# Designing a nanobody against a DUF4176 protein

The target is a DUF4176 domain-containing protein from Lacticaseibacillus.

Target sequence: MLTKEQYFMSNIYPLGSVVTLKDGTQKVMIIGRGVVTNGDEGKEFFDYVACLYPAGIFNEQMIYFNQENIDHCFFKGFSDEEEAAFDEVYPSLVAKLPEDVKRGEV

Starting nanobody, numbered sequentially along the chain: EVQLVESGGGLVQPGGSLRLSCAASGFTISNSRISWVRQAPGKGLEWIGRINRDGTTKYNPSLKSLVTISRDNSKNTLYLQMNSLRAEDTATYYCARRKRYYPNLEYWGQGTTVTVSS

A model of the two together, with the target as the first chain:
């Protein structure tokens, strides 16, 4: 049984959500969640990967950010029972990440 | 044009200290997240640490006790202070910049070489 606080903590945005980020005005569309990059600082985890709205993956521009980087949500993407199930297990998936995967900062 | 130019490398004895500089032009250093990275001969790139836009720093845990990153906004310059240098710290040292929300370092300097030898 989920508590009210667990419902609030299950707040990741669905695929297709359109948001803006802190210190930016460009709308972006979320196309992936729970992504790991392998960069100069090692493996980093981000809540989201997005493309630019409305062009999409035009010119291969994709960006990575976390829940706390979102400024405003203009559209919340499609959500059905499969989305609800993913949202419910997302925190446990993050908790099971290997030690060498650090939460990315932007 | 965005440019990063490292300087201050050279020959230093084991146990010594050295301060590297990274002079930036074409952008304001305090508006950017900038990293120091090194490459030892025949090895891959190793991230040393970074300074964030707000001035806070983060370091590679294996190097944290040996290095300090700072900046002087009035000179648009980033610094890397290295202490207790060892032969394994022999490398070319680069400063590099990424755009916020983009994962890869996009702009690199030419590098400055540090040789630690008796």
């Amino acid at each position: 049984m989920l508590t009210k606080e667990q419902y609030f903590m299950s707040n990741i945005y669905p695929l297709g959500s359109v948001v803006t980020l802190k210190d930016g005005t460009q709308k972006v569309m979320i196309i992936g969640r729970g992504v790991v990059t392998n960069g100069d600082e090692g493996k980093e985890f981000f809540d989201y990967v997005a493309c630019l709205y409305p062009a999409g993956i035009f010119n291969e521009q994709m960006i990575y950010f976390n829940q706390e980087n979102i400024d405003h949500c203009f559209f919340k993407g499609f959500s059905d029972e499969e989305e609800a199930a993913f949202d419910e297990v997302y925190p446990s998936l993050v908790a099971k990440l290997p030690e060498d995967v650090k939460r990315g900062e932007v | 044009e965005v440019q990063l130019v490292e300087s201050g490398g050279g020959l230093v004895q084991p146990g010594g200290s050295l301060r590297l500089s990274c002079a930036a032009s074409g952008f304001t250093i305090s508006n950017s997240r900038i990293s120091w990275v090194r490459q030892a001969p025949g090895k891959g790139l190793e991230w040393i640490g970074r300074i964030n836009r707000d001035g806070t720093t983060k370091y590679n845990p294996s190097l944290k006790s040996l290095v300090t990153i700072s900046r002087d906004n009035s000179k648009n310059t980033l610094y890397l202070q290295m202490n207790s240098l060892r032969a394994e710290d022999t490398a070319t040292y680069y400063c590099a910049r990424r755009k916020r929300y983009y994962p890869n370092l996009e702009y690199w300097g030419q590098g400055t070489t540090v040789t630690v030898s008796s």

All structures and outcomes described here are computed predictions that have not been checked by experiment.

## The tip of CDR3 and its neighbours

Step 1. Is the R50F+Y101Q version a better binder than the template, meaning the best design so far, here the starting nanobody?

Prediction: No, it is expected to be a far poorer binder. In the template, binder R50 forms salt bridges with target E41 and E105. Binder Y101 rests against target L21, I63, F65, N69 and V106, and hydrogen-bonds to the backbones of target K22 and Y64. The variant cannot be placed reliably on the target, and either change could be responsible.

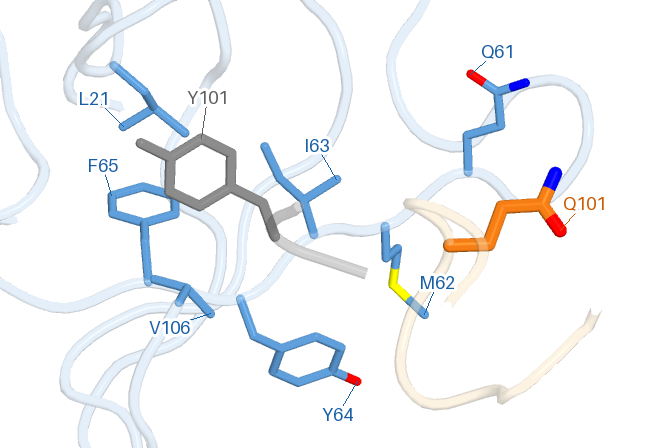
Y101Q overlaid on the template's pose, with the old side chain gray, the new one orange, and target residues including L21, I63 and F65 blue. Only one of the repeated predictions is pictured each time, with dashes for its possible hydrogen bonds; the discussion ignores those that don't recur across predictions.

Step 2. Is the effect of Y101F+P103N on affinity positive, negative, or null?

Prediction: Strongly negative, as modelled. Phenylalanine keeps the ring of binder Y101 but lacks its hydroxyl, while asparagine replaces a rigid proline lying against target Y64. No dependable binding pose emerges. A lost hydrogen bond or a floppier loop might explain this, but the step cannot separate them.

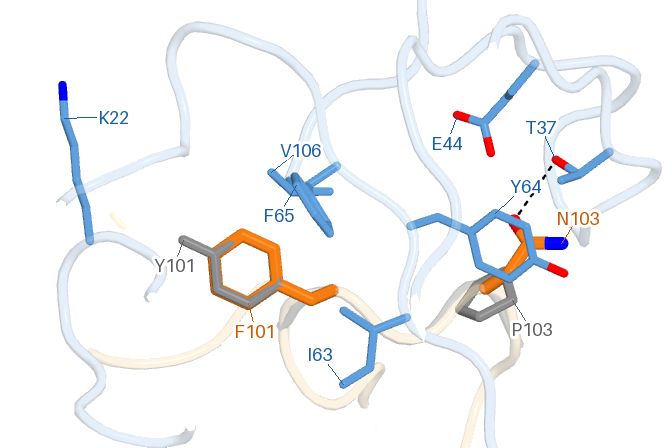
Y101F+P103N beside target residues including K22, T37, I63 and Y64.

Step 3. Would R50A+Y101L tighten or loosen the grip on the target?

Prediction: It would likely loosen it greatly. Alanine removes the charge that pairs with target E41 and E105, and leucine, though hydrophobic, has neither tyrosine's flat ring nor its hydroxyl. The pose is again uncertain, and the blame cannot be divided.

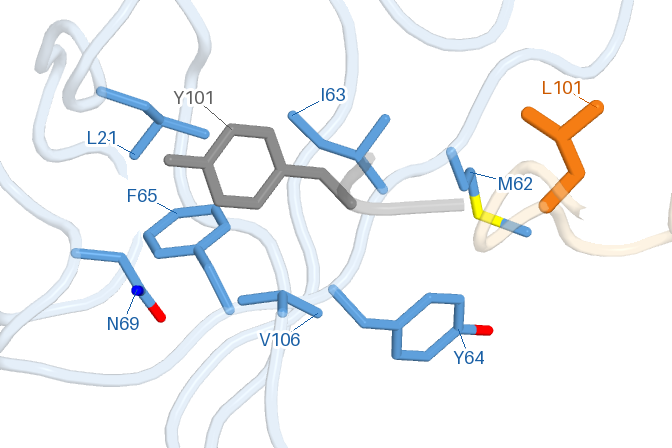
Y101L overlaid on the template's pose, among target L21, I63, F65 and V106.

Step 4. Would I29F+P103R hurt how this binder sticks to the target?

Prediction: No, no real effect is expected, and the template stays. Binder position 29 has no lasting target contact in either form. R103 keeps the proline's contact with target Y64, adds target T37 and F46, and forms a salt bridge with target E44. Binder N104 also gains a hydrogen bond to the backbone of target E60. Losing proline's rigidity may offset these additions.

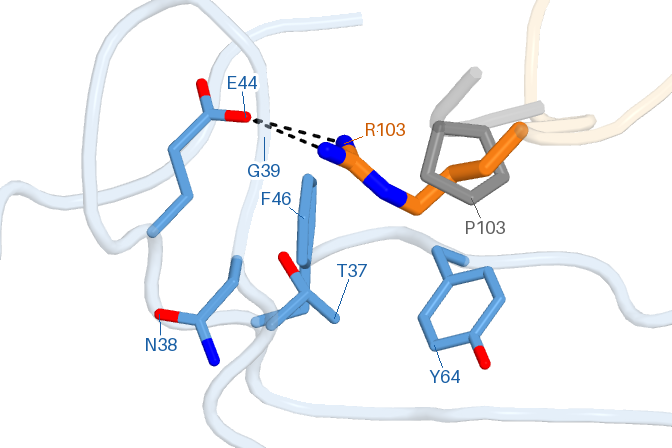
P103R near target T37, E44, F46 and Y64.

Step 5. Relative to the template, would L105N be expected to raise or lower binding?

Prediction: Raise it, most likely, so L105N enters the template. Leucine lies against target D40, whereas asparagine only grazes target Q61. Elsewhere, binder R98 gains a salt bridge with target E44, and binder Y102 and P103 settle against target M62 and F46, respectively. Removing a greasy side chain from beside an acid may let the whole loop sit better.

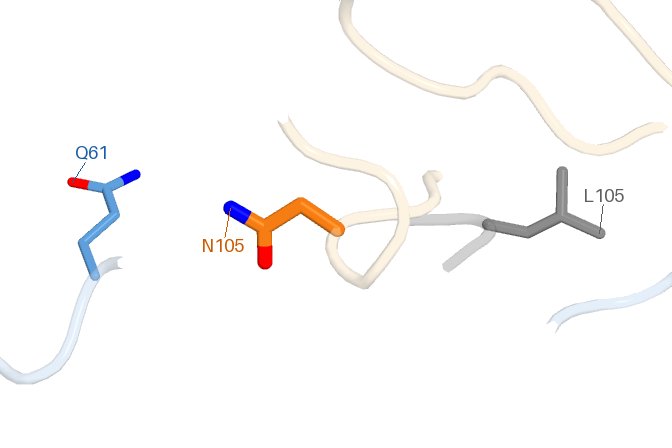
L105N near target Q61, with the old binder laid onto the new pose.

Step 6. In which direction does Y102N push binding?

Prediction: Sharply downward, as computed. The tyrosine covers target Q61, M62 and I63, while asparagine just brushes M62. Binder R33 also trades its salt bridge with target E41 for one with target D40, which binder R50 now reaches too. In this template, the cost could come from lost packing, the rearranged charges or asparagine itself.

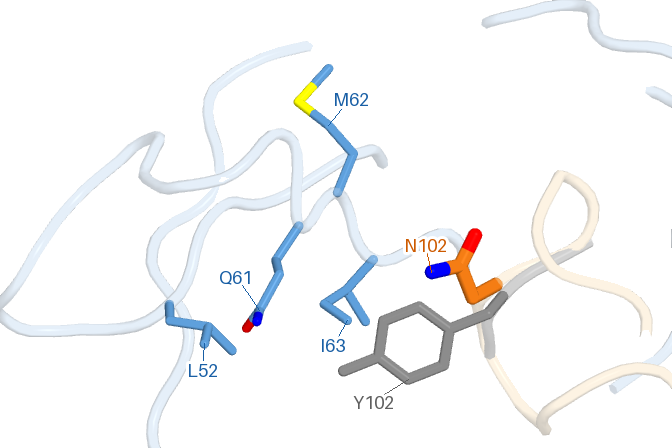
Y102N beside target Q61, M62 and I63.

Step 7. Is the Y101I version a better binder than the template?

Prediction: No, it is modelled as a much poorer one, with no trustworthy pose. This time the change at binder position 101 stands alone. Hydrophobicity appears insufficient: short, branched isoleucine probably cannot match tyrosine's reach across target L21, I63, F65 and V106, and its side chain offers no hydrogen bond.

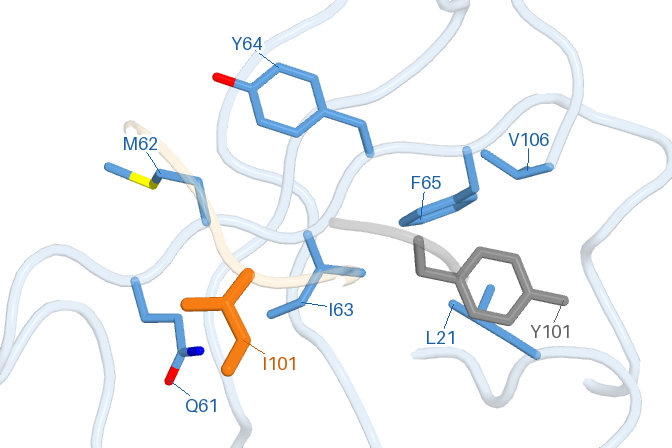
Y101I overlaid on the template's pose, among target L21, I63, F65 and V106.

## The target's glutamates and C-terminus

Step 8. Is the effect of R33H on affinity positive, negative, or null?

Prediction: Null, or nearly so in the model, and the template stays. Binder R33 pairs with target E41 and hydrogen-bonds to the backbone of target E105, whereas histidine only skims target E105 and V106. Other contacts reshuffle, with binder R98 picking up target E41 and binder N52 bonding to target E105. Such compensation may make this arginine dispensable.

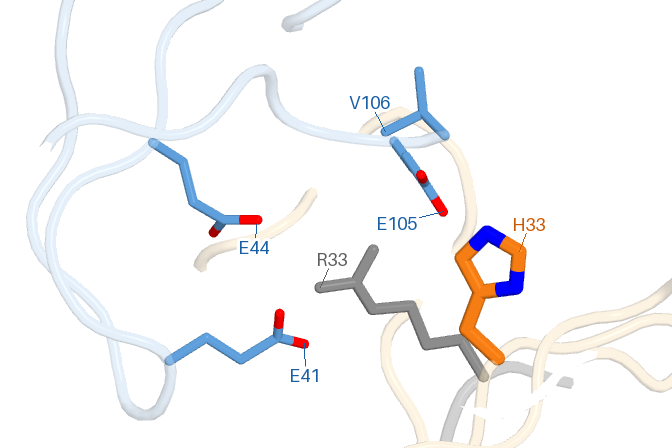
R33H facing target E41, E44, E105 and V106.

Step 9. Would R98H tighten or loosen the grip on the target?

Prediction: It is expected to loosen it. Binder R98 forms a salt bridge with target E44 and a hydrogen bond to the backbone of target E105. Histidine holds neither, probably because it is shorter and mostly uncharged. The salt bridge from binder R33 to target E41 also disappears, as does some packing by binder Y101 and Y102.

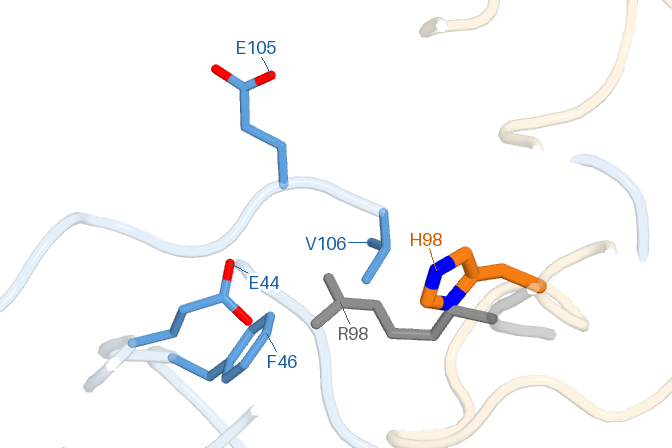
R98H near target E44, F46, E105 and V106.

Step 10. Would R33L+Y102S hurt how this binder sticks to the target?

Prediction: No, it is actually expected to help, and both changes join the template. Binder L33 gives up arginine's polar bonds and nestles against target E105 and V106. Binder S102 leaves the tyrosine's patch and only grazes target Y64 and V106. The binder shifts, letting its R98 pair with target E41 and its R53 bond to the backbone of target V106 instead of pairing with target D23. The new pose may make a ring at 102 unnecessary, though neither change can be credited alone.

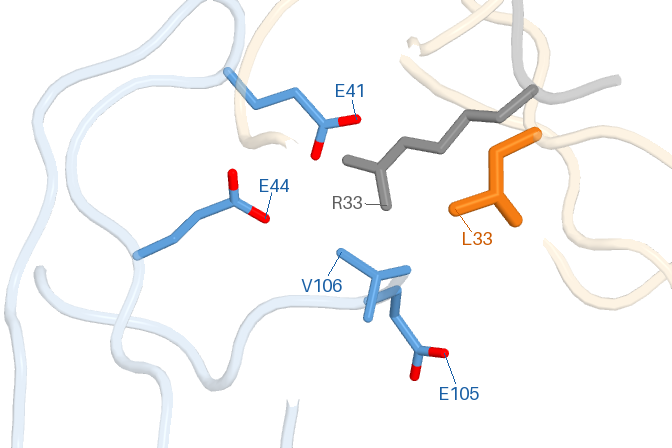
R33L beside target E41, E44, E105 and V106.

Step 11. Relative to the template, would R50A+R98K be expected to raise or lower binding?

Prediction: Lower it, most likely by a wide margin. Binder K98 preserves the salt bridges with target E41 and E44 and the bond to the backbone of target E105. Binder A50 loses arginine's hold on target E41 and E105, and the pose moves. This points toward R50A as the main cost, without clearing lysine.

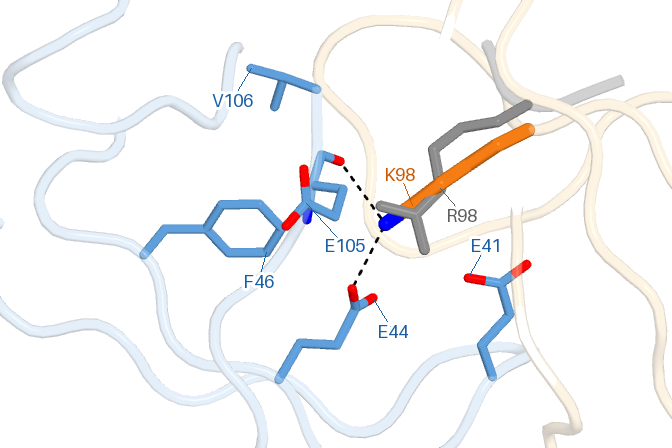
R98K among target E41, E44, F46 and E105.

Step 12. In which direction does N52L+R98Y push binding?

Prediction: Steeply downward in the model, with no reliable pose. Binder N52 makes only glancing contact with target E105, whereas binder R98 engages target E41, E44 and E105. Removing a positive charge from among these acids is the likelier cause, although leucine may contribute.

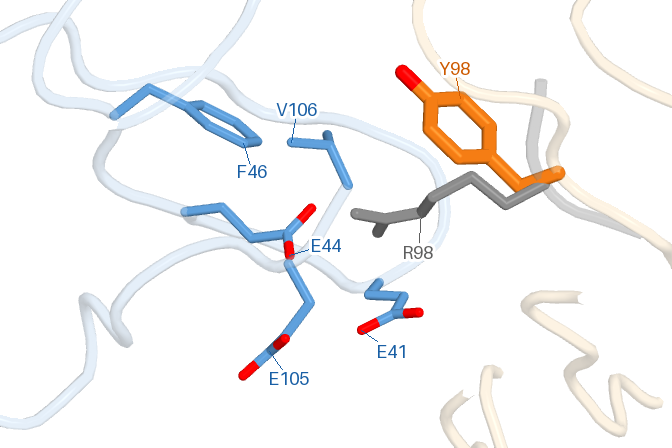
R98Y overlaid on the template's pose, near target E41, E44 and E105.

## The rim of the interface and the acidic loops

Step 13. Is the I34M version a better binder than the template?

Prediction: No, they are expected to be on par, so the change is not kept. Neither side chain at binder position 34 stays in contact with the target. Binder P103 loses its contact with target F46 at no apparent cost.

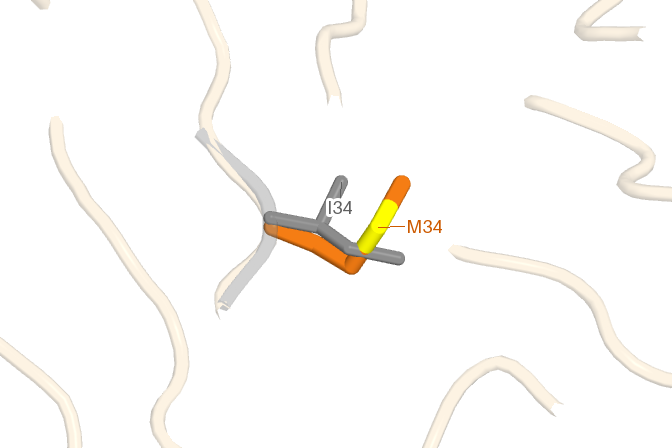
I34M, with no target residue near enough to draw.

Step 14. Is the effect of N31S+I34M+T56D+N105L on affinity positive, negative, or null?

Prediction: Negative, as computed. Of these binder positions, only 105 steadily meets the target. In the current template, N105 hydrogen-bonds to target D40 through both backbone and side chain. Leucine keeps the backbone bond and the packing but cannot make the side-chain bond. This plausibly explains the decline and agrees with step 5, though the other changes may contribute.

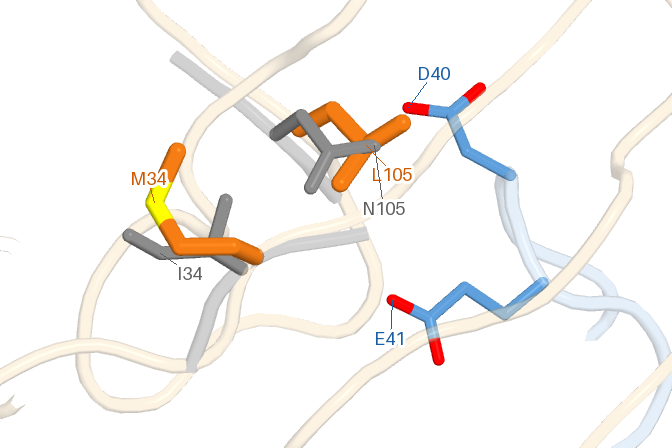
N105L and I34M, with target D40 and E41.

Step 15. Would I34M+T56D+K58Y+E106D tighten or loosen the grip on the target?

Prediction: It is expected to tighten it, and all four changes enter the template. None of these binder positions holds a lasting target contact before or after. Binder R100 gains packing against target D23, while binder P103 loses target F46. The contacts do not explain the gain.

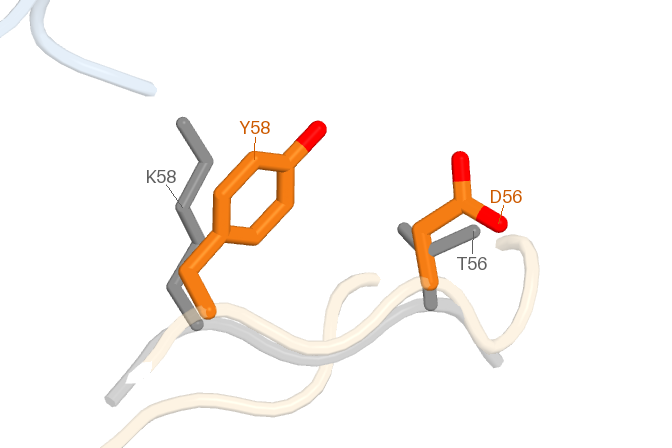
K58Y and T56D, with no target residue close enough to show.

Step 16. Would R50N+N105R hurt how this binder sticks to the target?

Prediction: Yes, it is predicted to hurt badly, leaving no credible pose. The changes remove both the binder arginine that pairs with target E41 and the asparagine that bonds to target D40. Net charge is unchanged, which suggests that the placement of a positive charge matters even on an acidic surface.

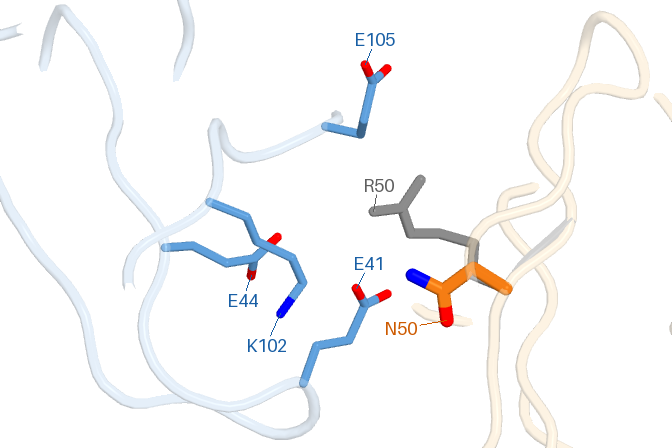
R50N overlaid on the template's pose, near target E41, E44, K102 and E105.

Step 17. Relative to the template, would N31D be expected to raise or lower binding?

Prediction: Neither; modelled binding stays about level, and the template is retained. Binder position 31 has no persistent target contact either way, so the new negative charge probably lies too far from the target's acids to matter.

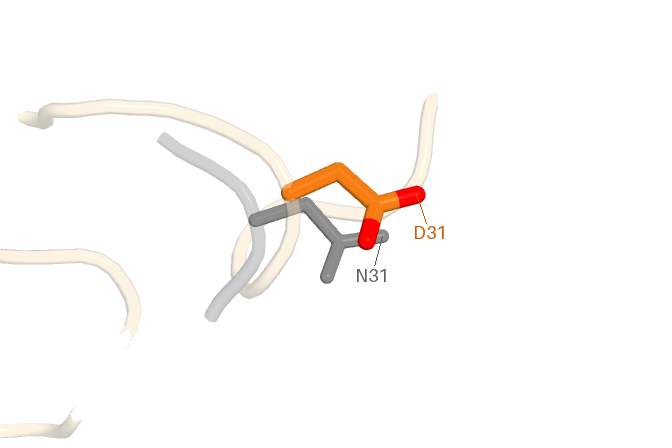
N31D, with no target residue within drawing range.

Step 18. In which direction does L33R+N105L push binding?

Prediction: Downward, as modelled. Both changes restore starting residues. Binder R33 bonds to the backbone of target E105, but lacks leucine's contact with target V106 and does not recover its salt bridge with target E41. Binder L105 loses the side-chain hydrogen bond to target D40, and binder R98 and N104 lose bonds to the target backbone. Either reversal could contribute.

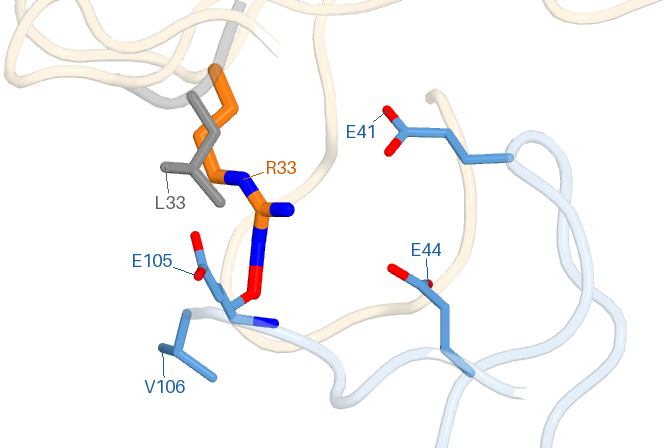
L33R facing target E41, E44, E105 and V106.

## The whole interface

The best design is the template from step 15, carrying R33L+I34M+T56D+K58Y+Y102S+L105N+E106D. It is predicted to bind far better than the starting nanobody, with a confidently modelled interface.

Final sequence: EVQLVESGGGLVQPGGSLRLSCAASGFTISNSLMSWVRQAPGKGLEWIGRINRDGDTYYNPSLKSLVTISRDNSKNTLYLQMNSLRAEDTATYYCARRKRYSPNNDYWGQGTTVTVSS

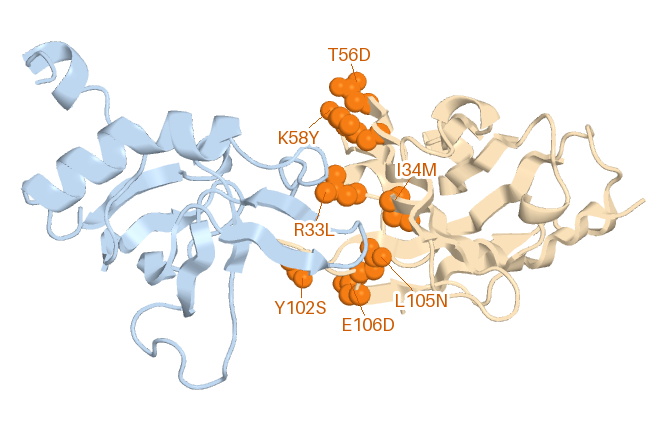
The final complex, with the target pale blue, the binder pale orange, and side chains that differ from the start as orange spheres.

The predictions favor a binder that combines an aromatic anchor with well-placed positive charges. Binder Y101 covers the hydrophobic patch of target L21, I63, F65 and V106 and hydrogen-bonds to target D23 and Y64. Binder arginines meet the target's acids: R50 pairs with E41, R98 with E41 and E44, and R100, never varied, with D23. Binder P103, N104 and N105 hold target D40, with asparagine preferred over leucine at 105. Leucine at binder position 33, against the target's C-terminus, is favored in combination with serine at 102.

The predictions disfavor replacing binder Y101, R50 or R98. Every variant that does so fares worse, although R50 is only ever changed alongside another residue. Y102N is also costly in the template where it is tried. Extra contacts alone, as with P103R, are no assurance of better predicted binding.